# Mutating an antibody Fv against an archaeal protein

The target is a dinitrogenase iron-molybdenum cofactor biosynthesis domain-containing protein from Archaea.

Target sequence: MRVKIAIPVKDNEGLESVISDVFSRAKYFFIGELEKERLVESSIIENEYTSLEYGAGPLVIKMLKDKGVKVVATREIGMGASSLLKSYGIKRIQASEGTTVKELIKLIQREL

Starting Fv, numbered sequentially along each chain: VH: EVQLVESGGGLVKPGGSLKLSCTASGFTLRDSPMSWVRQTPEKRLEWVAFINEKVNFEYYPDTVKGRFTISRDNAENTLYLQMSSLKSEDTAIYYCARLGKKLKMYWGLGTTLTVSS VL: DIQMTQSPSSLSASLGGRVTITCKASQDIYKYLAWYQHKPGKGPRLLIHYASSLQPGIPSRFSGSGSGRDYSFSISNLEPEDVATYYCLQKLDFDSFGAGTKLELK

The two are predicted to dock like this:
Amino acid sequence: MRVKIAIPVKDNEGLESVISDVFSRAKYFFIGELEKERLVESSIIENEYTSLEYGAGPLVIKMLKDKGVKVVATREIGMGASSLLKSYGIKRIQASEGTTVKELIKLIQREL
Amino acid sequence: EVQLVESGGGLVKPGGSLKLSCTASGFTLRDSPMSWVRQTPEKRLEWVAFINEKVNFEYYPDTVKGRFTISRDNAENTLYLQMSSLKSEDTAIYYCARLGKKLKMYWGLGTTLTVSS
Amino acid sequence: DIQMTQSPSSLSASLGGRVTITCKASQDIYKYLAWYQHKPGKGPRLLIHYASSLQPGIPSRFSGSGSGRDYSFSISNLEPEDVATYYCLQKLDFDSFGAGTKLELK
């Protein structure tokens, strides 16, 4: 069974990319597919909503839902963002500052 | 000239319904997310509804969820807010807003809703 | 929701004077904060985005600063047209306004 994950990241450095301090305003998203215990597909996409004046949160979360994302790893987020993720059945794992995508994938795999 | 003009405000009793309209001129709505924002008598600004440009996503704060519905008609260049089960707390000036793609957000002139017995 | 505490709720100041308005967020908002001016009968006007960046066409007597949870907005050399209500807006994930500050001239 494949599980699609998303991680907001500061840069486009693949598995060495570092989690973004912010969620909806992150410059990039790492998108990965996990099958059993393996990362089978991945990409980093540029966030089209980072410069919106208003409404970035709802639009980013809708975008992730539409891509079939089931798990996100984030830094601290507000209750509005957390609640909307939950309503879409997207599990959120809280991450520490400076954590890499590689480290977060291991955390996500343990939580599945 | 870019304009957003709201209409449809008025006096309504608690429990009543009202539909607001916002017509754009000088630009088209189809490429922008849109929102309704209200200013209460206490001068607080509160976001009340959001709709994306693709017309497949709407979002509302808990204070109005289930009572307010945002919609848009891109062919008529018009945004709507259908309000039902109105409460005195919904008394406000309602603005439509075009969410800026880079730096510019446009606001309408506002239309007033009063909910009182 | 990220709560914005805006102070003061109202101000009176003299022409040519200086005023400062503050907003405190309930969590770090990483400078994703804007300042708006609102006058009756008009839509809100964006003055400052990203905590300190002045919008084109806005006079330099308007300024903003801050980081983390603590943000400030100032108007120097007050003019009659500055009579308005001023709002901060955090726009990190889900946007919320401060309660507003009504500015009047003495």

All structures and binding outcomes here are computed, and none is measured.

## Round 1: heavy p.Leu99Ala / light p.Lys91Pro / light p.Leu92Asp

Heavy Leu99, in CDR-H3, rests against target Tyr54. In CDR-L3, light Lys91 forms a salt bridge with target Glu53, and light Leu92 touches target Val22.

Predicted affinity falls sharply, so the starting design remains the baseline. Ala99 still reaches Tyr54, but Pro91 loses Glu53, and Asp92 leaves Val22 to lie against target Arg25. Losing charge pairing and hydrophobic contact probably hurts, though the mutations cannot be judged separately.

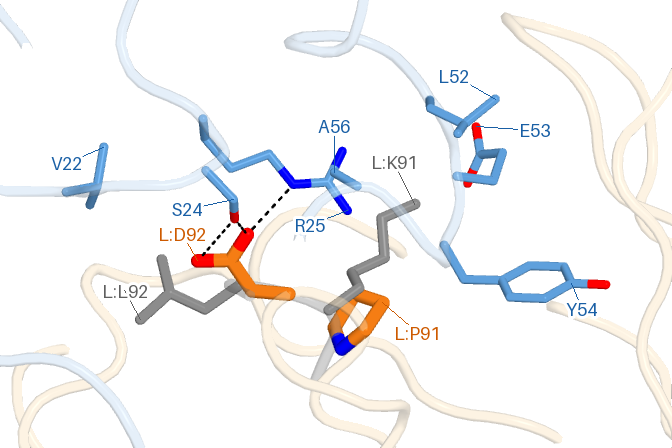
Light p.Lys91Pro / p.Leu92Asp near target Val22, Arg25 and Glu53, with old side chains gray, new ones orange and target residues blue. Only one of the repeated predictions is pictured each time, with dashes for its possible hydrogen bonds; the text counts only contacts that most of the models share.

## Round 2: heavy p.Phe50Tyr / heavy p.Leu99Pro / light p.Leu89Ile

Heavy Phe50, in CDR-H2, contacts target Leu59, while heavy Leu99 and light Leu89 flank target Tyr54.

This combination is predicted to be severely damaging and is dropped. No reliable binding pose emerges, so contacts cannot explain the loss. Proline might distort CDR-H3, or the added hydroxyl might suit its nonpolar surroundings poorly.

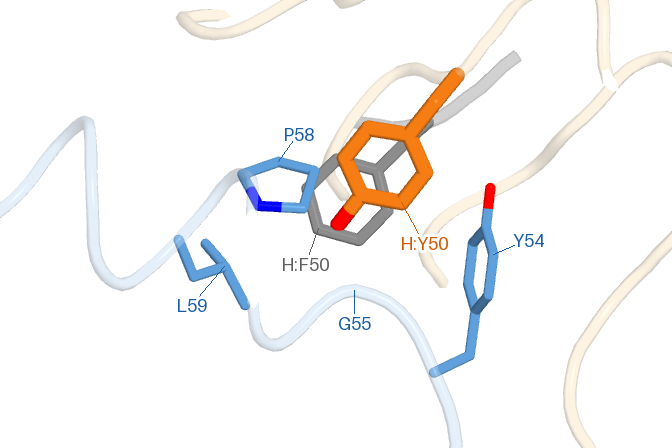
Heavy p.Phe50Tyr beside target Tyr54 and Leu59.

## Round 3: heavy p.Tyr59Ile

The ring of heavy Tyr59, in CDR-H2, lies against the target's helical residues Pro58 and Leu84.

The mutant is predicted to bind far more weakly, and Tyr59 stays. This mutation alone leaves the antibody's placement uncertain, suggesting that a shorter, branched side chain cannot replace the broad aromatic surface.

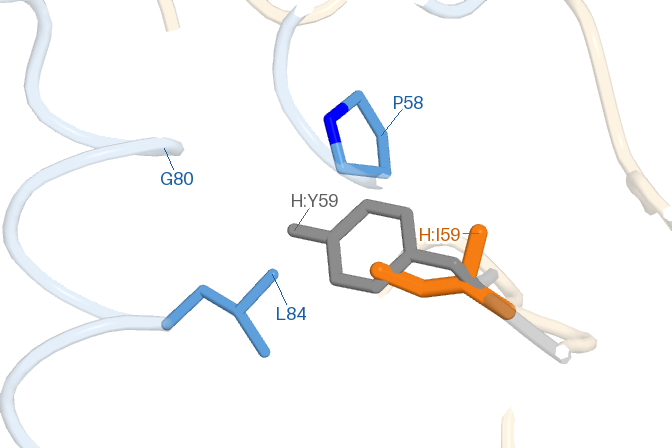
Heavy p.Tyr59Ile with target Pro58, Gly80 and Leu84.

## Round 4: heavy p.Leu99Phe / heavy p.Lys102Arg / light p.Leu89Tyr

Both leucines touch target Tyr54, whereas heavy Lys102, in CDR-H3, has no lasting contact.

Predicted affinity is essentially unchanged, and the baseline stands. Phe99 and Tyr89 keep the Tyr54 contact, while light Lys91 loses its salt bridge to target Glu53. There seems to be room for rings around Tyr54, without a net benefit in this combination.

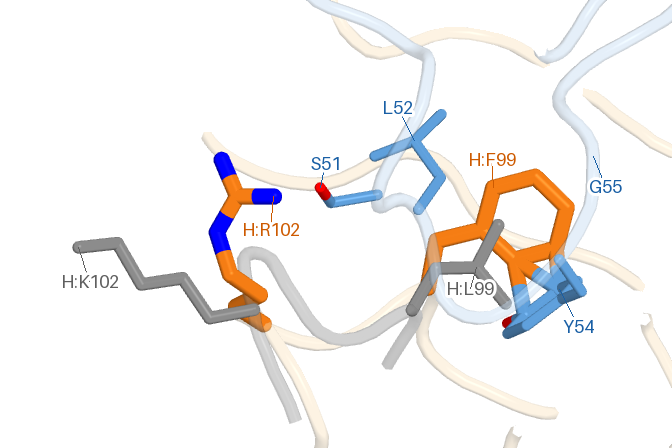
Heavy p.Leu99Phe / p.Lys102Arg near target Ser51, Leu52 and Tyr54.

## Round 5: heavy p.Ser35Ala / heavy p.Phe57Leu

Heavy Ser35, in CDR-H1, only grazes target Tyr54. Heavy Phe57, in CDR-H2, spans target Pro58, Lys62 and Tyr88.

Predicted affinity falls steeply, and the pair is discarded. There is no dependable pose to inspect. Leucine may cover this helical patch less well than a ring, but the serine mutation could also contribute.

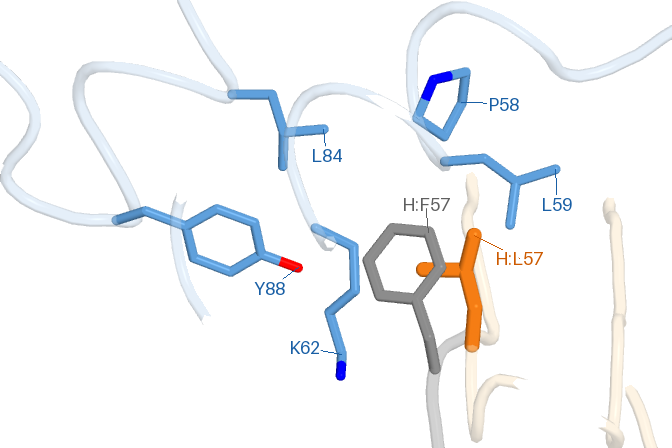
Heavy p.Phe57Leu with target Pro58, Lys62 and Tyr88.

## Round 6: heavy p.Leu99Ile / heavy p.Lys101Phe

Within CDR-H3, heavy Leu99 contacts target Tyr54, and heavy Lys101 brushes target Ser51 and Leu52.

The design is predicted to bind more tightly and becomes the baseline. Ile99 touches both Leu52 and Tyr54, and Phe101 settles against target Tyr49 and Leu52. Heavy Gly100 gains a backbone-to-backbone hydrogen bond with target Glu53, although heavy Phe57 loses target Tyr88. Better hydrophobic coverage of this target loop plausibly explains the joint gain.

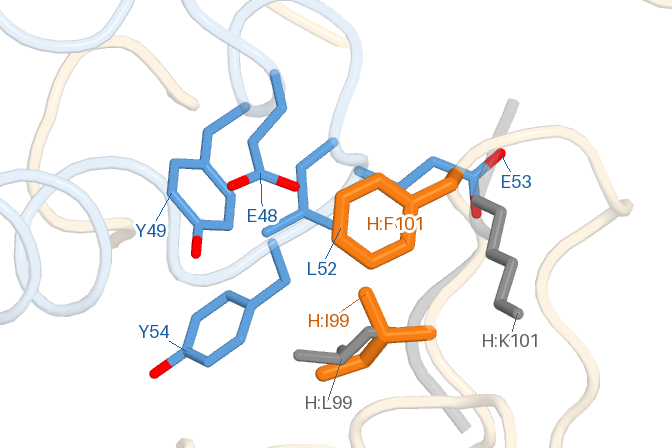
Heavy p.Leu99Ile / p.Lys101Phe beside target Tyr49, Leu52 and Tyr54.

## Round 7: heavy p.Leu103Thr / light p.Tyr30His / light p.Lys91Arg

Heavy Leu103, in CDR-H3, scarcely reaches target Glu53. Light Tyr30, in CDR-L1, covers target Asp21 and Val22. Light Lys91 hydrogen-bonds to target Arg25 and Glu53 but makes no salt bridge in this baseline.

Predicted affinity rises, and all three mutations are carried forward. Arg91 forms a salt bridge with Glu53 despite lying near the positive Arg25. His30 keeps only Val22, and Thr103 remains marginal. Arginine's longer reach may help, although its effect is not isolated.

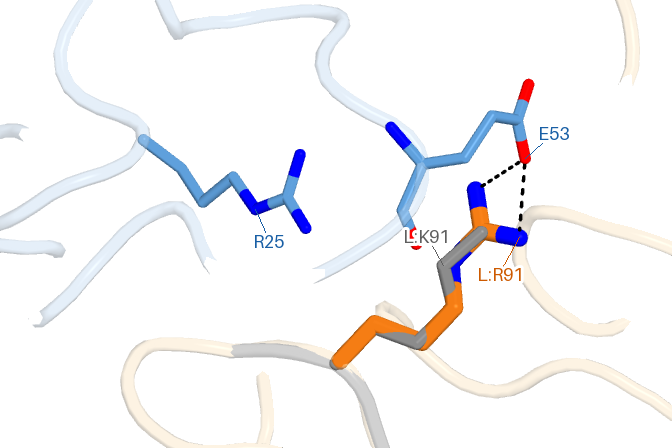
Light p.Lys91Arg with target Arg25 and Glu53.

## Round 8: heavy p.Phe50Tyr / heavy p.Asn56Phe / heavy p.Gly100Ala

Heavy Phe50 now touches target Tyr54 and Leu59. Heavy Asn56, in CDR-H2, skims target Lys62, and heavy Gly100 bonds to the backbone of target Glu53.

The set is predicted to be highly damaging and is not kept. Tyr50 retains only Leu59, Phe56 stays peripheral, and Ala100 loses the backbone bond. Heavy Ile99 also leaves target Leu52. Glycine may permit a loop shape that alanine resists. Tyr50 again accompanies a large loss, but again with other mutations.

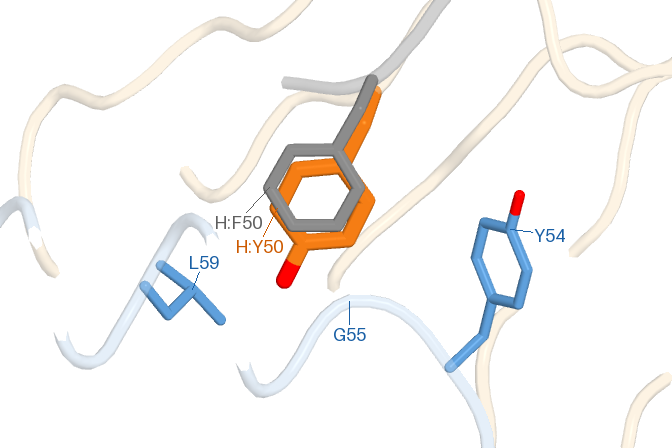
Heavy p.Phe50Tyr near target Tyr54, Gly55 and Leu59.

## Round 9: heavy p.Ile99Met / light p.His30Lys

Heavy Ile99 sits against target Leu52 and Tyr54, and light His30 against target Val22.

The variant is predicted to bind much more weakly, leaving the baseline in place. Met99 trades Leu52 for target Glu53, while Lys30 keeps Val22. Heavy Phe50 loses Tyr54, and light Asp93 loses target Phe23. Flexible side chains may seat the loops less precisely, but the individual cause is unresolved.

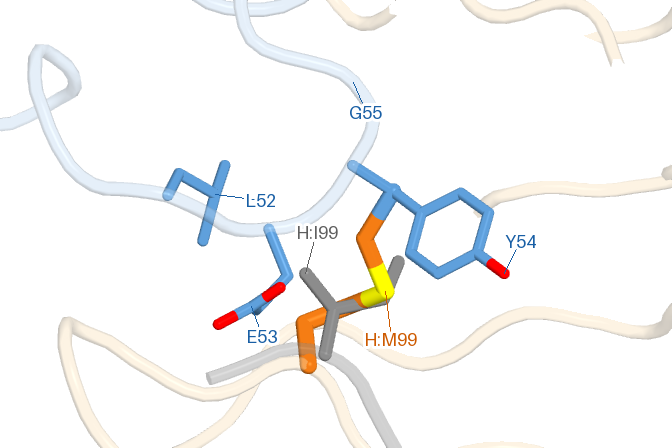
Heavy p.Ile99Met with target Leu52, Glu53 and Tyr54.

## Round 10: heavy p.Asp31Lys / heavy p.Met105Gly

Heavy Asp31, in CDR-H1, makes no persistent contact. Heavy Met105, in CDR-H3, now leans on target Glu53.

The pair is predicted to be advantageous and joins the baseline. Lys31 has no steady partner either, and Gly105 hardly meets Glu53. However, heavy Ser35 gains a hydrogen bond to target Tyr54, and the heavy Gly100 backbone gains one to Glu53. Removing methionine may give the target loop room to settle, though an indirect effect of the charge reversal is also possible.

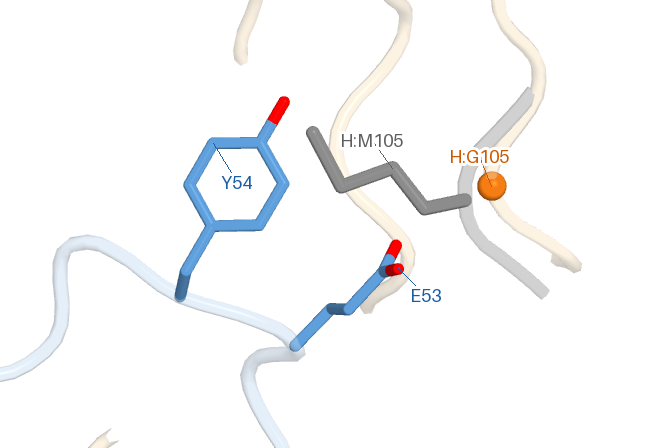
Heavy p.Met105Gly beside target Glu53 and Tyr54.

## Round 11: light p.Asp95Leu

Light Asp95, in CDR-L3, contacts target Tyr54 and hydrogen-bonds to the backbone of target Gly55.

With this single mutation, predicted affinity rises, and the baseline takes it on. Leu95 gives up the bond but keeps Tyr54, which heavy Phe50 also touches. Heavy Asp62 gains a hydrogen bond to target Ser83, and CDR-H3 rearranges its bonds to target Glu53. A nonpolar neighbor probably suits the Tyr54 ring better than a carboxylate, which is costly to strip of water.

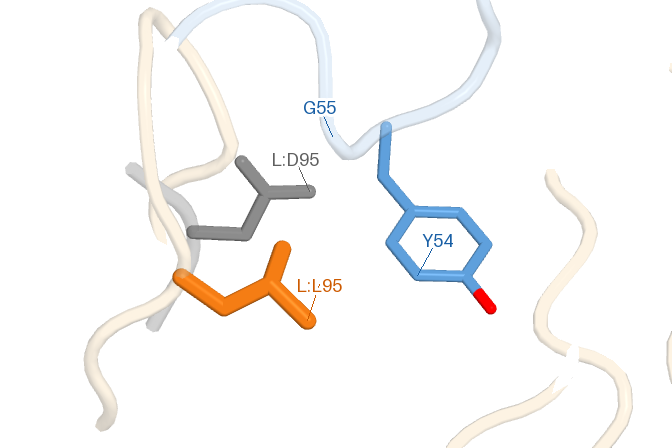
Light p.Asp95Leu with target Tyr54 and Gly55.

## Round 12: heavy p.Asn56Gly / heavy p.Lys102Trp

Heavy Asn56 has no stable contact at this stage, while the heavy Lys102 backbone bonds to target Glu53.

Predicted affinity falls a long way, so neither mutation is retained. Gly56 only grazes target Lys62, and Trp102 rests on target Ser51. Heavy residues 101 and 102 both lose their backbone bonds to Glu53. The bulky indole may pull CDR-H3 out of position, or glycine may loosen CDR-H2.

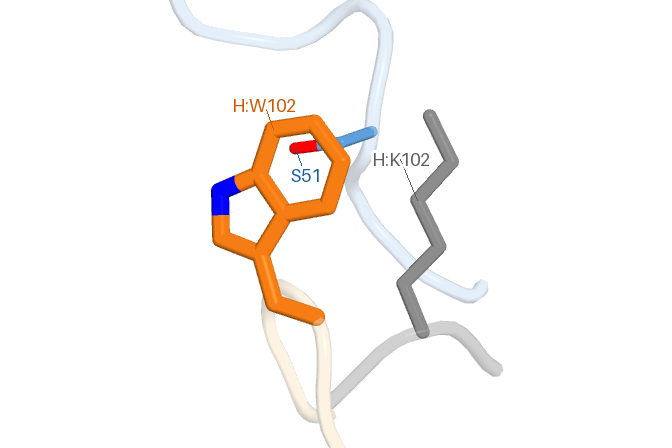
Heavy p.Lys102Trp near target Ser51, with the old binder overlaid on the new pose.

## Round 13: light p.Asp93Leu

Light Asp93, in CDR-L3, hydrogen-bonds to the side chain and backbone of target Ser24. It also touches target Phe23 and shares a backbone bond with target Gly57.

Leucine here is predicted to be strongly damaging, and Asp93 stays. Leu93 contacts all these residues and preserves the Gly57 bond, but its side chain cannot hydrogen-bond to Ser24. Packing apparently cannot replace those polar interactions.

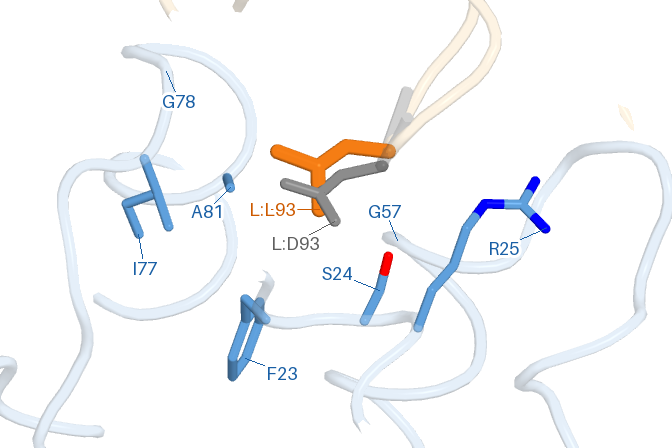
Light p.Asp93Leu with target Phe23, Ser24 and Gly57.

## Round 14: heavy p.Ala97Pro / light p.His30Ser

Heavy Ala97, at the base of CDR-H3, has no regular target partner. Light His30 touches target Val22.

The mutations are predicted to be tolerated, with no clear change, and are not adopted. Pro97 stays out of steady contact, and Ser30 only just reaches Val22, suggesting that this contact contributes little.

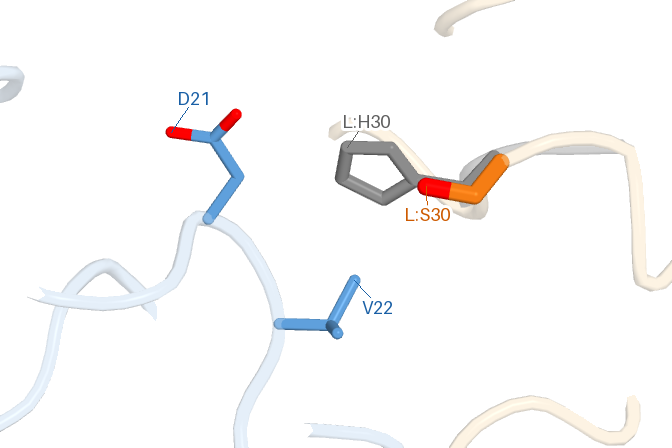
Light p.His30Ser beside target Asp21 and Val22.

## Round 15: heavy p.Tyr59Ser / light p.Tyr32Asn / light p.Phe94Tyr

Heavy Tyr59 covers target Pro58 and Leu84, and light Tyr32, in CDR-L1, lies against target Arg25. Light Phe94, in CDR-L3, nestles among target Gly57, Pro58, Ile61, Gly80 and Ala81.

This design is predicted to bind far more weakly and is set aside. Its pose is too uncertain to reveal contacts. Losing the Tyr59 ring could suffice, as round 3 suggests, but removing Tyr32 or adding a hydroxyl at the nonpolar Phe94 site may also hurt.

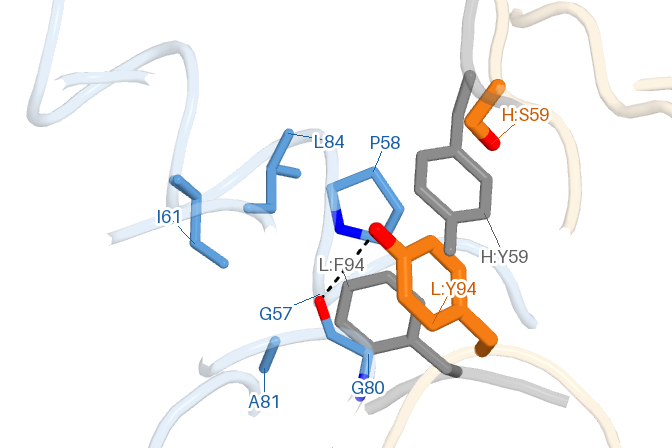
Heavy p.Tyr59Ser / light p.Phe94Tyr near target Pro58, Ile61, Ala81 and Leu84.

## The resulting design

The round 11 baseline is the best overall and is predicted to bind far more tightly than the start, with a confidently modelled interface. It carries heavy p.Asp31Lys / p.Leu99Ile / p.Lys101Phe / p.Leu103Thr / p.Met105Gly and light p.Tyr30His / p.Lys91Arg / p.Asp95Leu.

Final sequence: VH: EVQLVESGGGLVKPGGSLKLSCTASGFTLRKSPMSWVRQTPEKRLEWVAFINEKVNFEYYPDTVKGRFTISRDNAENTLYLQMSSLKSEDTAIYYCARIGFKTKGYWGLGTTLTVSS VL: DIQMTQSPSSLSASLGGRVTITCKASQDIHKYLAWYQHKPGKGPRLLIHYASSLQPGIPSRFSGSGSGRDYSFSISNLEPEDVATYYCLQRLDFLSFGAGTKLELK

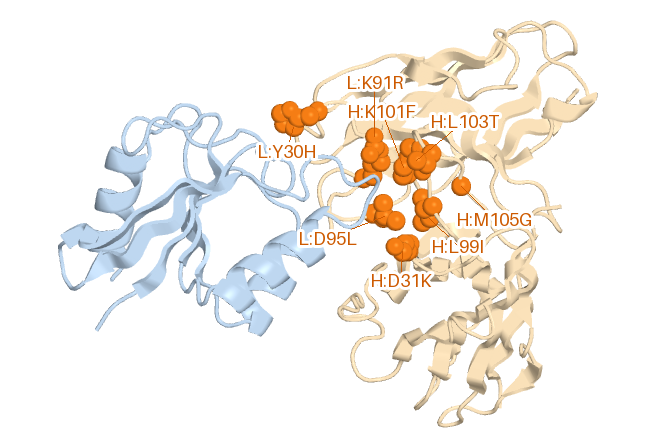
The final complex, with the target pale blue, the binder pale orange and side chains that differ from the start as orange spheres.

## What this target wants from a binder

Around target Tyr54, the predictions favor hydrophobic side chains: heavy Trp47, Phe50 and Ile99 and light Leu95, with heavy Ser35 supplying a hydrogen bond. Neighboring target Glu53 is best served by polar partners, namely the backbone of heavy residues 101 to 103, the Thr103 hydroxyl and light Arg91, which finally bonds to its backbone. A small residue at heavy 105 may make room for this arrangement.

On the helical surface around target Pro58, the predictions favor the aromatic rings of heavy Phe57, heavy Tyr59 and light Phe94. At target Ser24 they favor a hydrogen-bond acceptor, light Asp93. The same aspartate-to-leucine mutation is predicted to help at light 95 and hurt at light 93, so each polar residue needs judging by its own partners.

The clearest things to avoid are losing the ring at heavy 59 and making light 93 nonpolar. On weaker evidence from combined mutations, the predictions also disfavor tyrosine at heavy 50, proline at heavy 99 or light 91, and alanine at heavy 100 or tryptophan at heavy 102, both of which accompany lost backbone bonds to target Glu53.